# Nanobody variants against YxiS

The target is YxiS, from Bacillales.

Target sequence: MEEHNDKEKQIIESFKQDENMMALVFAQWCINHDLSPEELYTEAYGDASNPVLHEAIALTVPKEEAGEIDTQTLLGVLAMFGNDALAEVVTKHQPKRKDR

Starting nanobody, numbered sequentially along its chain: EVQLVESGGGVVQPGGSLRLSCAASGFTFSPYAMYWYRQAAGIERELIAAINSGGNTYYVDSVKGRFTISRDNSENTMYLQMNSLRAEDTGLYYCARFAVGRDSRRVYLFVDLSWGQGTLVTVSS

Modelled complex:
Amino acid sequence: MEEHNDKEKQIIESFKQDENMMALVFAQWCINHDLSPEELYTEAYGDASNPVLHEAIALTVPKEEAGEIDTQTLLGVLAMFGNDALAEVVTKHQPKRKDR
Amino acid sequence: EVQLVESGGGVVQPGGSLRLSCAASGFTFSPYAMYWYRQAAGIERELIAAINSGGNTYYVDSVKGRFTISRDNSENTMYLQMNSLRAEDTGLYYCARFAVGRDSRRVYLFVDLSWGQGTLVTVSS
């Protein structure tokens, strides 16, 4: 019981780090737009075996419960970490309307 | 409590400069990416610049080359140096970071932006 709670705390704390936060922001943006994070990641990089991505996907909430993540914010996050390939895929799949 | 407090806004003529500050408290500043947004009257907030914990930066095209984002982790402060200001830069400027929440029923994380109060920049002749 204590051990399980400590693991949850460690997972939550790990997602306060910049790089893990980026994965969560990306995954949640995908869920909010009815897109598959694994498919987009695979399109950008050739596979989606990144364990941080898998953890991030498991931690997302349904889009009805999520805060909005605008596409420009996600693109900024991806650019800060040099993820230009993923940013290009995000741009390709974003809605034609203003993403709000 | 997490607090973000923007300052340094004011009235300036086109071509002028301003330096904005964002003072952070209530959290460990250094591991967080930080963001500047602006909001003109009648328009939604827009991202203009970002900086990560390692100092890597991002700028939208409309401010690239004119604005410089920076941070001083020892002072828990982020800055925005704005040069060559234009009338269209007028607006309320916010600093932000992502916050992570937890759904108590299961292991889910909410991710959302946490905002300051904003500082007003007016560029007019």

Every complex described here is modeled, and every binding outcome is a prediction drawn from those models rather than a measurement.

## CDR2 and the surface around target M80

For N52Y+D103R+V107K, the model expects binding to fall relative to the starting design, which remains the parent. Binder N52 packs against target M80 and hydrogen-bonds to its backbone, while D103 and V107 in CDR3 have no steady partners. The variant cannot be placed reliably on the target. Tyrosine may be too large for the small amide's niche, although the added positive charge could also matter.

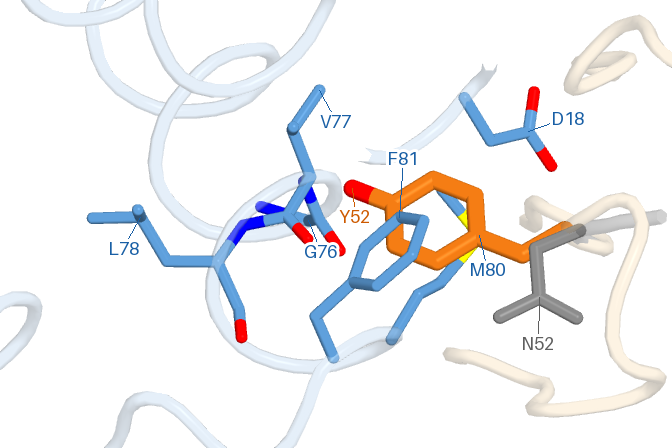
N52Y laid onto the parent's pose near target D18, M80 and F81, with the old side chain gray, the new one orange and target residues blue. Here and below, any dashes link polar atoms that lie close in one sampled model; some don't hold up in repeat predictions, and the text doesn't count them.

Think of N52D+S53R+Y58F as a predicted downgrade to binding. In the parent, N52 hydrogen-bonds to the backbone of target M80, S53 to target D18, and Y58 to target Q72. Aspartate lacks asparagine's donor group, arginine is far longer than serine, and phenylalanine has no hydroxyl. Lost hydrogen bonds are therefore a plausible cause, but the new geometry is uncertain.

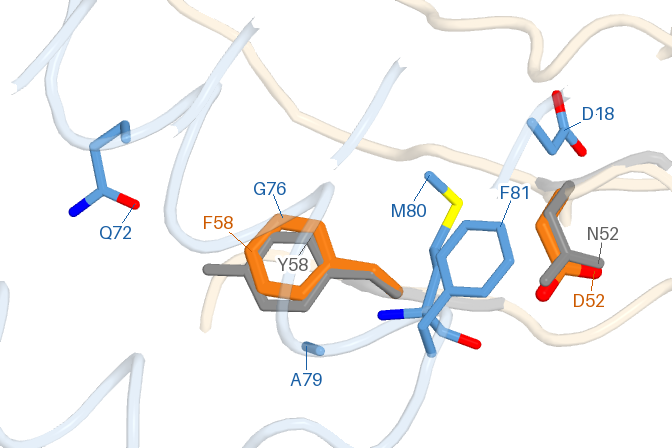
Y58F and N52D, overlaid on the parent's pose beside target Q72, G76, A79 and M80.

## CDR3 along the target's helices

Scoring Y108G suggests poorer predicted binding to the target. The parent's Y108 rests against V61 in a target loop. Glycine removes the ring and loosens the backbone, either of which might unsettle CDR3 in this parent; with no dependable pose, the effects cannot be separated.

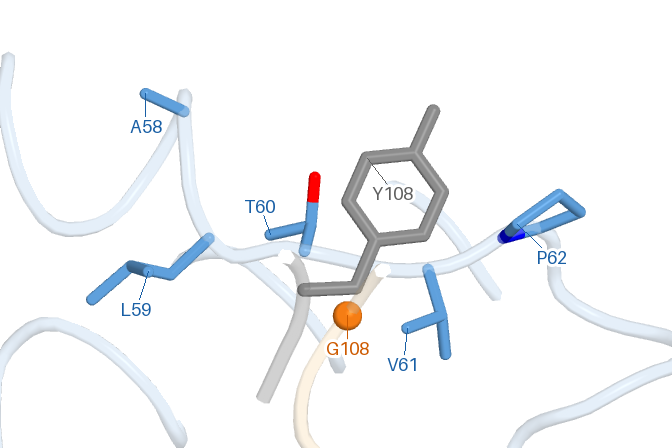
Y108G beside target L59, T60, V61 and P62.

For F98S+R106N+Y108N, binding is expected to fall. Binder F98 covers target M21, V25 and T73, Y108 lies on target V61, and R106 only grazes target E65. The new contacts are unresolved, but a small polar serine seems a poor substitute for a ring on a largely nonpolar patch.

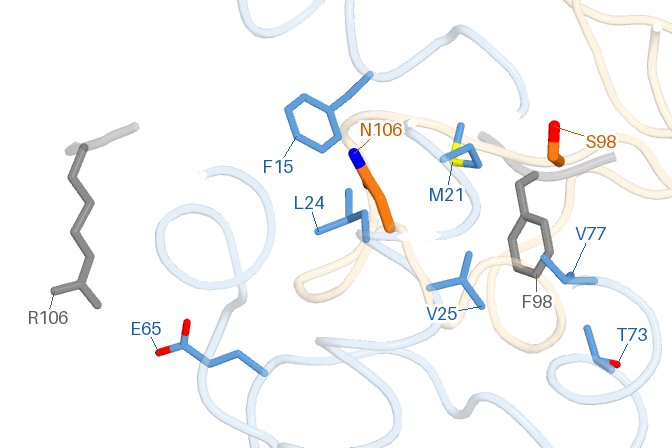
F98S and R106N on the parent's pose, with target M21, V25, E65 and T73.

P31Q+V100T+R102F is best read as a downgrade to modeled binding. In the parent, P31 brushes target K16 and D18, V100 packs against target M21, and R102 forms a salt bridge with target E8. Threonine brings a hydroxyl to a nonpolar contact, and phenylalanine cannot pair with a carboxylate. Either could contribute, though the variant's placement is unclear.

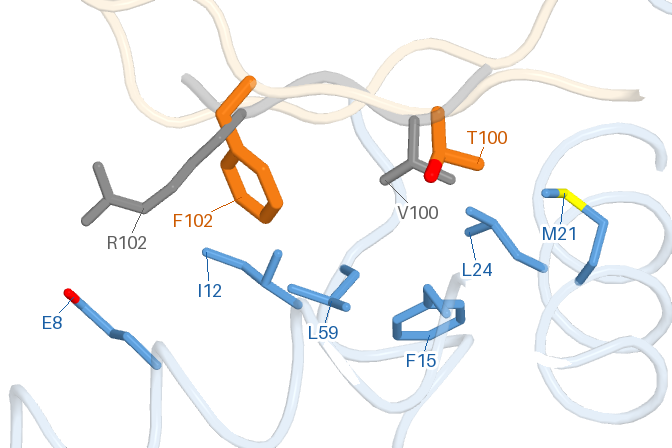
V100T and R102F among target E8, I12, F15 and M21.

Scoring S53K+V100L+D112N suggests better predicted binding, and this variant becomes the parent. Where V100 meets target M21, the longer L100 reaches target I12, F15 and L24. Binder K53 keeps the backbone hydrogen bond to target D18 and replaces serine's side-chain bond with packing. N112 lightly touches target G67 and E68, whereas D112 has no steady contact. Elsewhere, binder L109 gains packing against target E8 and loses it against L59. Fuller hydrophobic contact by leucine is an attractive explanation, but no variant isolates it.

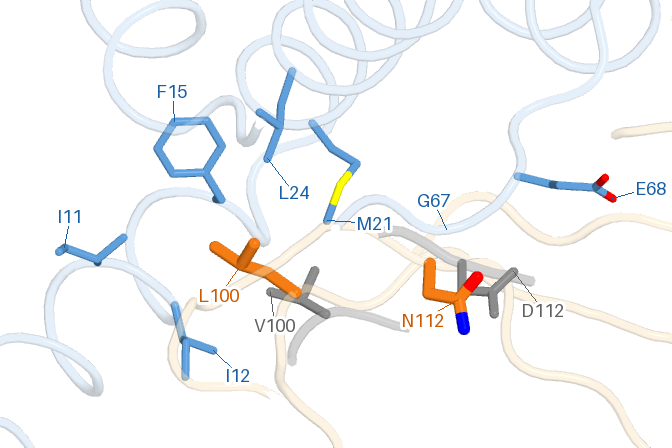
V100L and D112N with target I12, F15, L24, G67 and E68.

## CDR1 and the neighboring nonpolar contacts

For Y32A+A50G+L100F, the model expects binding to fall. The parent sets Y32 against target K16, A50 against target M80, and L100 among target I12, F15 and L24. The smaller residues at 32 and 50 may leave gaps, while a rigid ring at 100 may fit less easily than leucine. No trustworthy pose is available to check either idea.

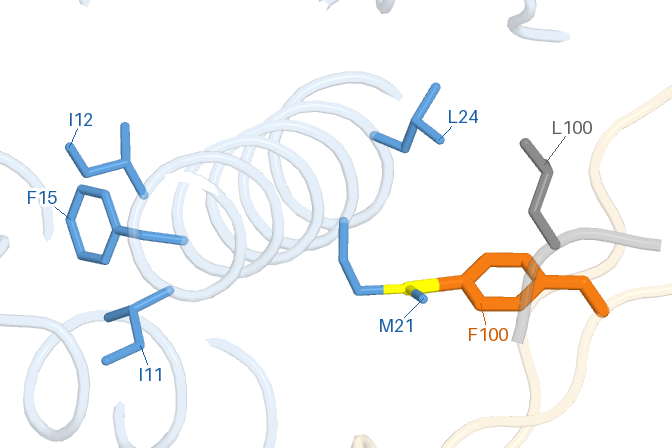
L100F near target I12, F15, M21 and L24.

Think of A33H+Y35F+A99W as a large downgrade to predicted binding. Binder A33 sits just within reach of target D18 and M80, A99 skims target M21, and Y35 packs against target V77 and M80. Replacing both alanines with rings could crowd the interface, and position 35 also loses its hydroxyl. The resulting arrangement is uncertain.

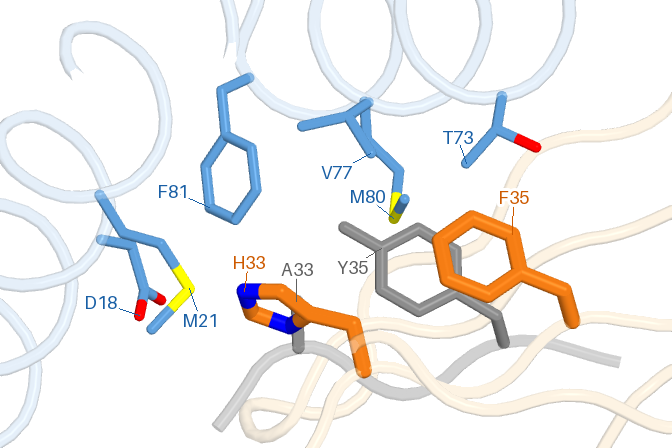
Y35F and A33H facing target D18, M21, V77 and M80.

Scoring Y35W alone suggests much poorer predicted binding. Tryptophan is still aromatic, yet the model finds no convincing fit for the variant. The likely inference is that the space beside target V77 and M80 accommodates tyrosine's single ring better than a broader indole, although the missing hydroxyl may count too.

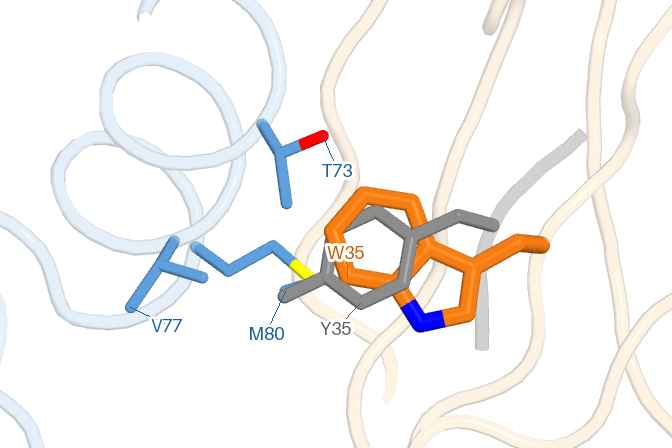
Y35W next to target T73, V77 and M80.

## The target helix bearing E8 and K16

For K53R+F98L+R102L, the model expects binding to fall sharply. Arginine preserves the charge of K53 beside target D18, but leucine offers less surface than F98 to target M21, V25 and T73. At 102, leucine also removes the charge that pairs with target E8. The variant has no settled pose, and any of these changes may share in the loss.

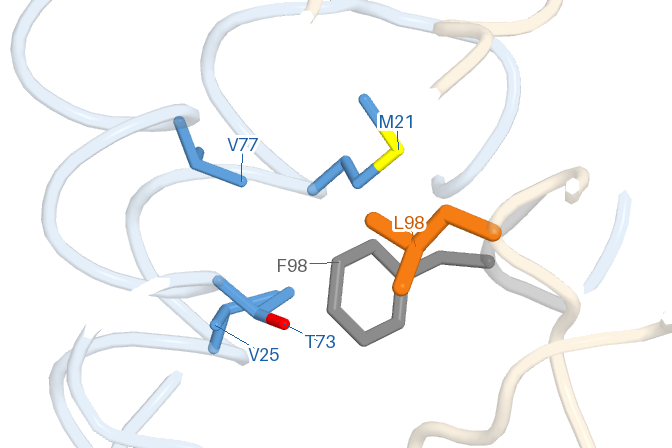
F98L with target M21, V25, T73 and V77.

R102L by itself amounts to a large predicted downgrade to binding. The parent's arginine forms a salt bridge with target E8, which a shorter, uncharged leucine cannot reproduce. Although the new contacts are unknown, this isolated change shows that position 102 matters to the prediction, probably through that charge pair.

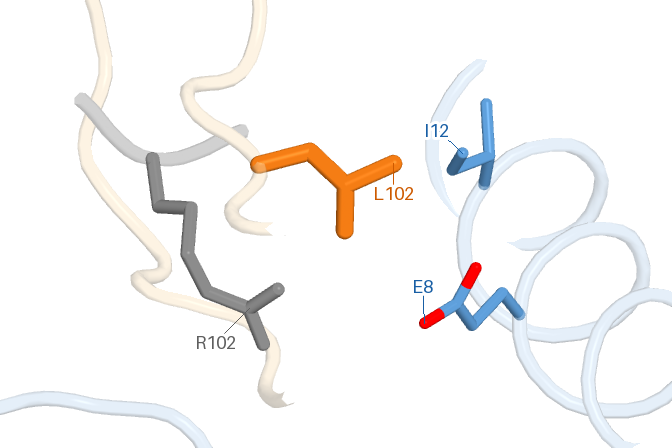
R102L beside target E8 and I12.

Scoring Y32W+N56W+R102N suggests far poorer modeled binding. Bulky indoles replace Y32, which lies against target K16, and N56, which only skirts target M80 in this parent. Where they would settle is unclear. Neutral asparagine at 102 again forfeits the salt bridge to target E8, which may explain much of the result.

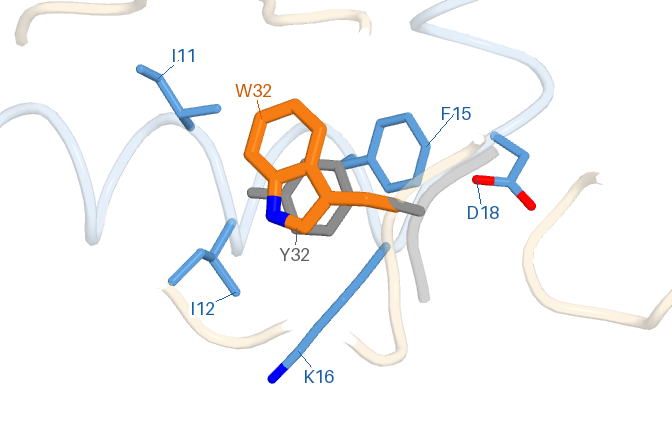
Y32W near target I12, F15, K16 and D18.

For Y32Q+Y58N+L100Y, binding is expected to drop steeply. The binder gives up the rings that rest on target K16 and on target G76 and A79. It also brings a larger, hydroxyl-bearing side chain to leucine's place among target I12, F15 and L24. Lost packing and a poor match to this nonpolar patch are both possible, but the model offers no firm geometry.

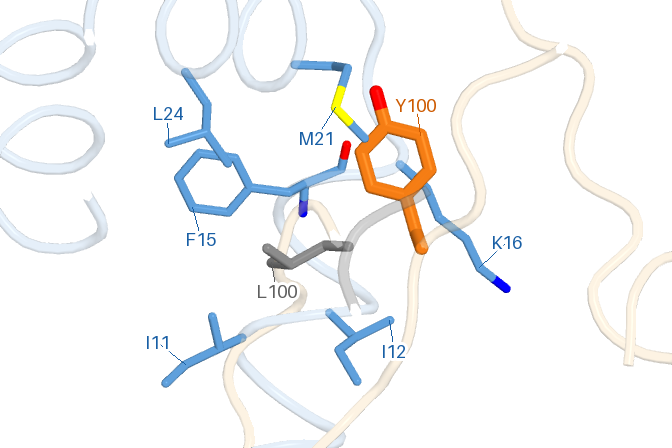
L100Y superimposed on the parent's pose, with target I12, F15, M21 and L24.

## Loop contacts around target D18 and E65

Think of P31I+K53S+Y108G as a predicted upgrade to binding; all three changes pass into the new parent. Whereas P31 scarcely meets the target, I31 packs against target K16 and makes a backbone-to-backbone hydrogen bond with D18. Unlike proline, isoleucine has a backbone NH and leaves the loop freer to adjust, which may help. The restored S53 regains its side-chain hydrogen bond to target D18.

Binder G108 loses the contact with target V61. Meanwhile, Y58 recovers its hydrogen bond to target Q72, and R106 trades a hydrogen bond to the backbone of target E65 for a salt bridge with that residue. Since Y108G alone is unfavorable in the starting design, its cost may be outweighed here or may depend on the surrounding sequence.

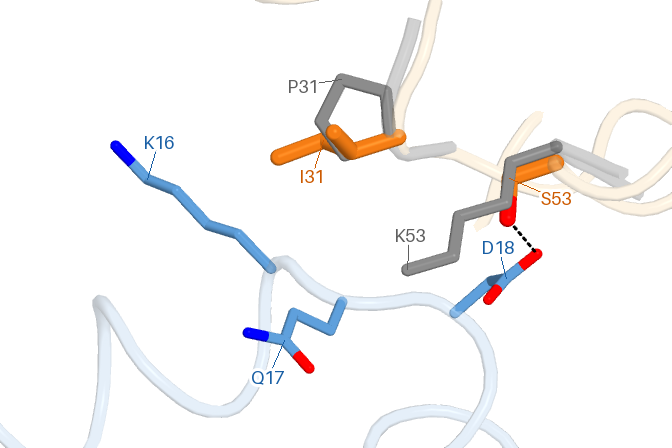
P31I and K53S alongside target K16, Q17 and D18.

Scoring N56I+R106G+V107R suggests much poorer predicted binding. In this parent, R106 packs against target E65 and pairs with its charge, N56 has only a glancing contact with target M80, and V107 has no stable partner. Glycine removes the salt bridge, and an arginine one position along may be unable to replace it. That reading is tentative, since the variant's pose is unreliable.

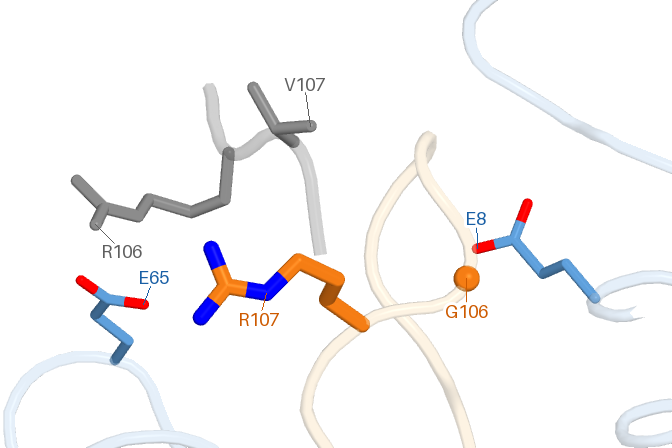
R106G and V107R laid onto the parent's pose, with target E8 and E65.

## The patch around target M21 and its polar rim

For I31D+N56S+F98M, the model expects a large fall in binding. Aspartate replaces the isoleucine that lies on target K16 and could be repelled by the adjacent D18. Methionine lacks the flat face that F98 presents to target M21, V25 and T73, and serine shortens a side chain already at the fringe of target M80. No clear pose emerges to distinguish these effects.

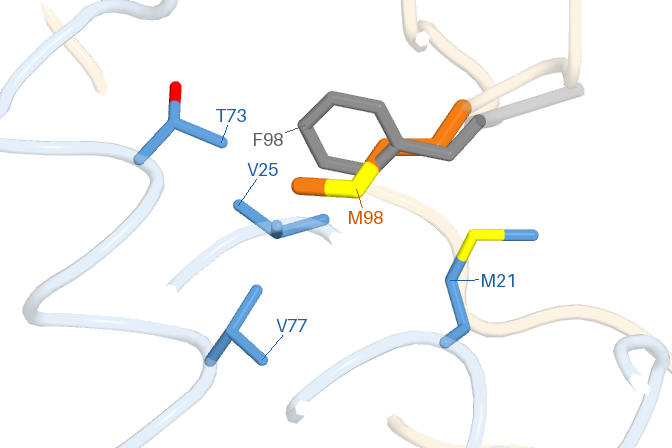
F98M among target M21, V25, T73 and V77.

Y32E+S53H+L100W counts as a large downgrade to computed binding. Some of its contacts look appealing: E32 replaces tyrosine's packing against target K16 with a salt bridge, and W100 reaches target I12, K16, M21 and L24, where this parent's leucine rests on M21.

However, H53 loses serine's hydrogen bonds to target D18 and merely brushes Q17. Binder I31 loses its backbone bond to target D18, Y58 its bond to target Q72, and V111 its packing against target Q28. Binder R97 also comes close to the like-charged target K16. The local gains appear to come at the expense of the wider fit.

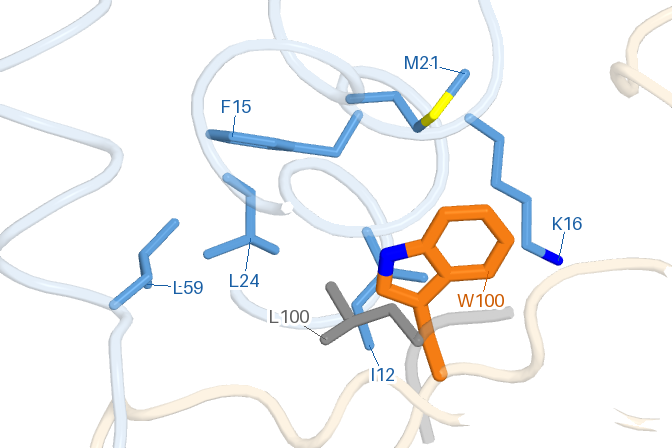
L100W with target I12, F15, K16, M21 and L24.

Scoring S53K+L100G+R102Q points to far poorer predicted binding, with no well-defined pose. Lysine removes the hydroxyl that bonds to target D18, glycine removes the side chain that meets target M21, and glutamine replaces an arginine that engages target H4 and E8. Because S53K also occurs in a favorable variant, the changes at 100 and 102 are the likelier causes.

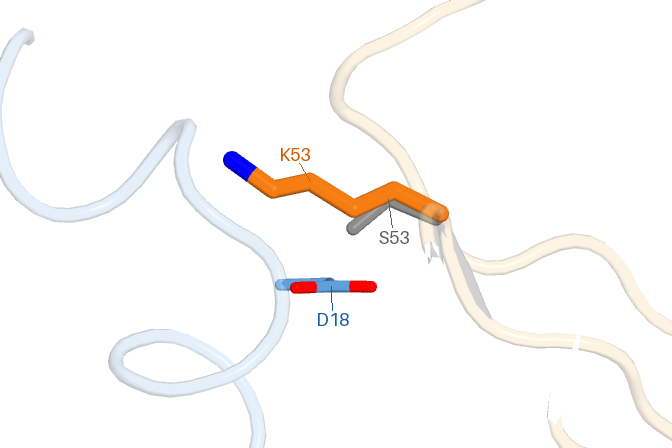
S53K overlaid on the parent's pose beside target D18.

For A99E, the model expects binding to rise, and the change is kept. Neither the parent's alanine nor the new glutamate makes a steady contact with the target, so the contacts do not explain the gain.

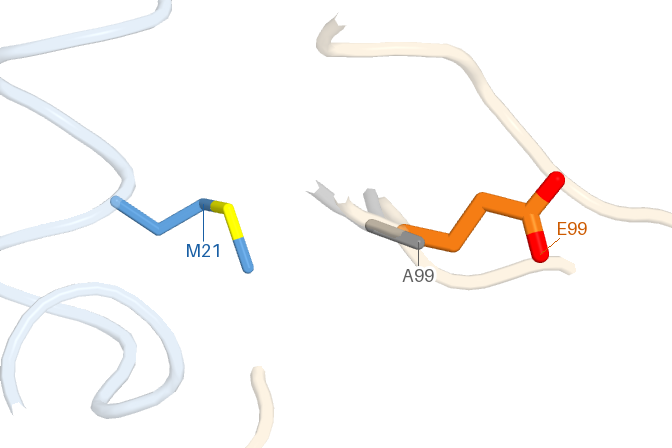
A99E shown with target M21.

## The whole interface

The A99E variant is the best design overall, with predicted binding far better than that of the starting nanobody and a confidently modeled interface. It differs from the start by P31I+A99E+V100L+Y108G+D112N.

Final sequence: EVQLVESGGGVVQPGGSLRLSCAASGFTFSIYAMYWYRQAAGIERELIAAINSGGNTYYVDSVKGRFTISRDNSENTMYLQMNSLRAEDTGLYYCARFELGRDSRRVGLFVNLSWGQGTLVTVSS

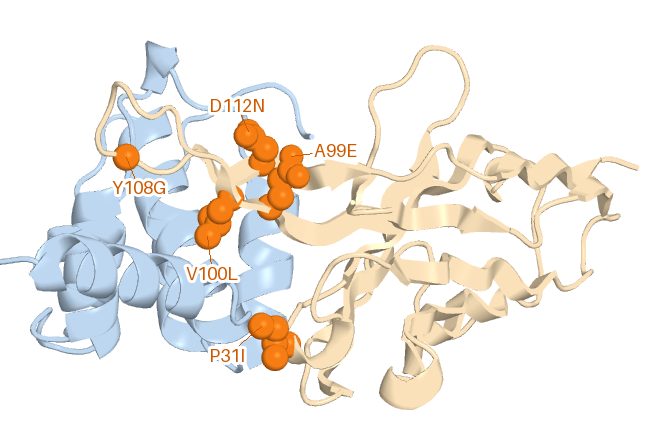
The final complex, with the target pale blue, the binder pale orange and side chains that differ from the start as orange spheres.

Against YxiS, the predictions favor a binder that covers the nonpolar faces of the helices with closely fitted side chains. These include phenylalanine at 98 against target M21, V25 and T73, tyrosine at 35 against target V77 and M80, and a medium-sized aliphatic residue, leucine, at 100 against target F15 and M21. Binder L109 extends this surface to target I12 and L59, and V111 to target L24 and Q28.

Around that center, the favored design supplies specific polar partners. Binder I31 bonds through its backbone to target D18, which the small, hydroxyl-bearing S53 also engages. The amides of binder N52 and N56 meet the backbone of target M80, while Y37 and Y58 hydrogen-bond to target T73 and Q72, respectively. Arginines at 102 and 106 pair with target E8 and E65, with the clearer evidence for 102. Glutamate at 99 is favored without an evident partner.

The predictions argue most directly against tryptophan at 35 and against losing the arginine at 102. Less directly, since the evidence comes from combined changes, they discourage aromatic residues at 100, removal of the rings at 32, 58 and 98, and new contacts gained at the cost of the hydrogen bonds to target D18.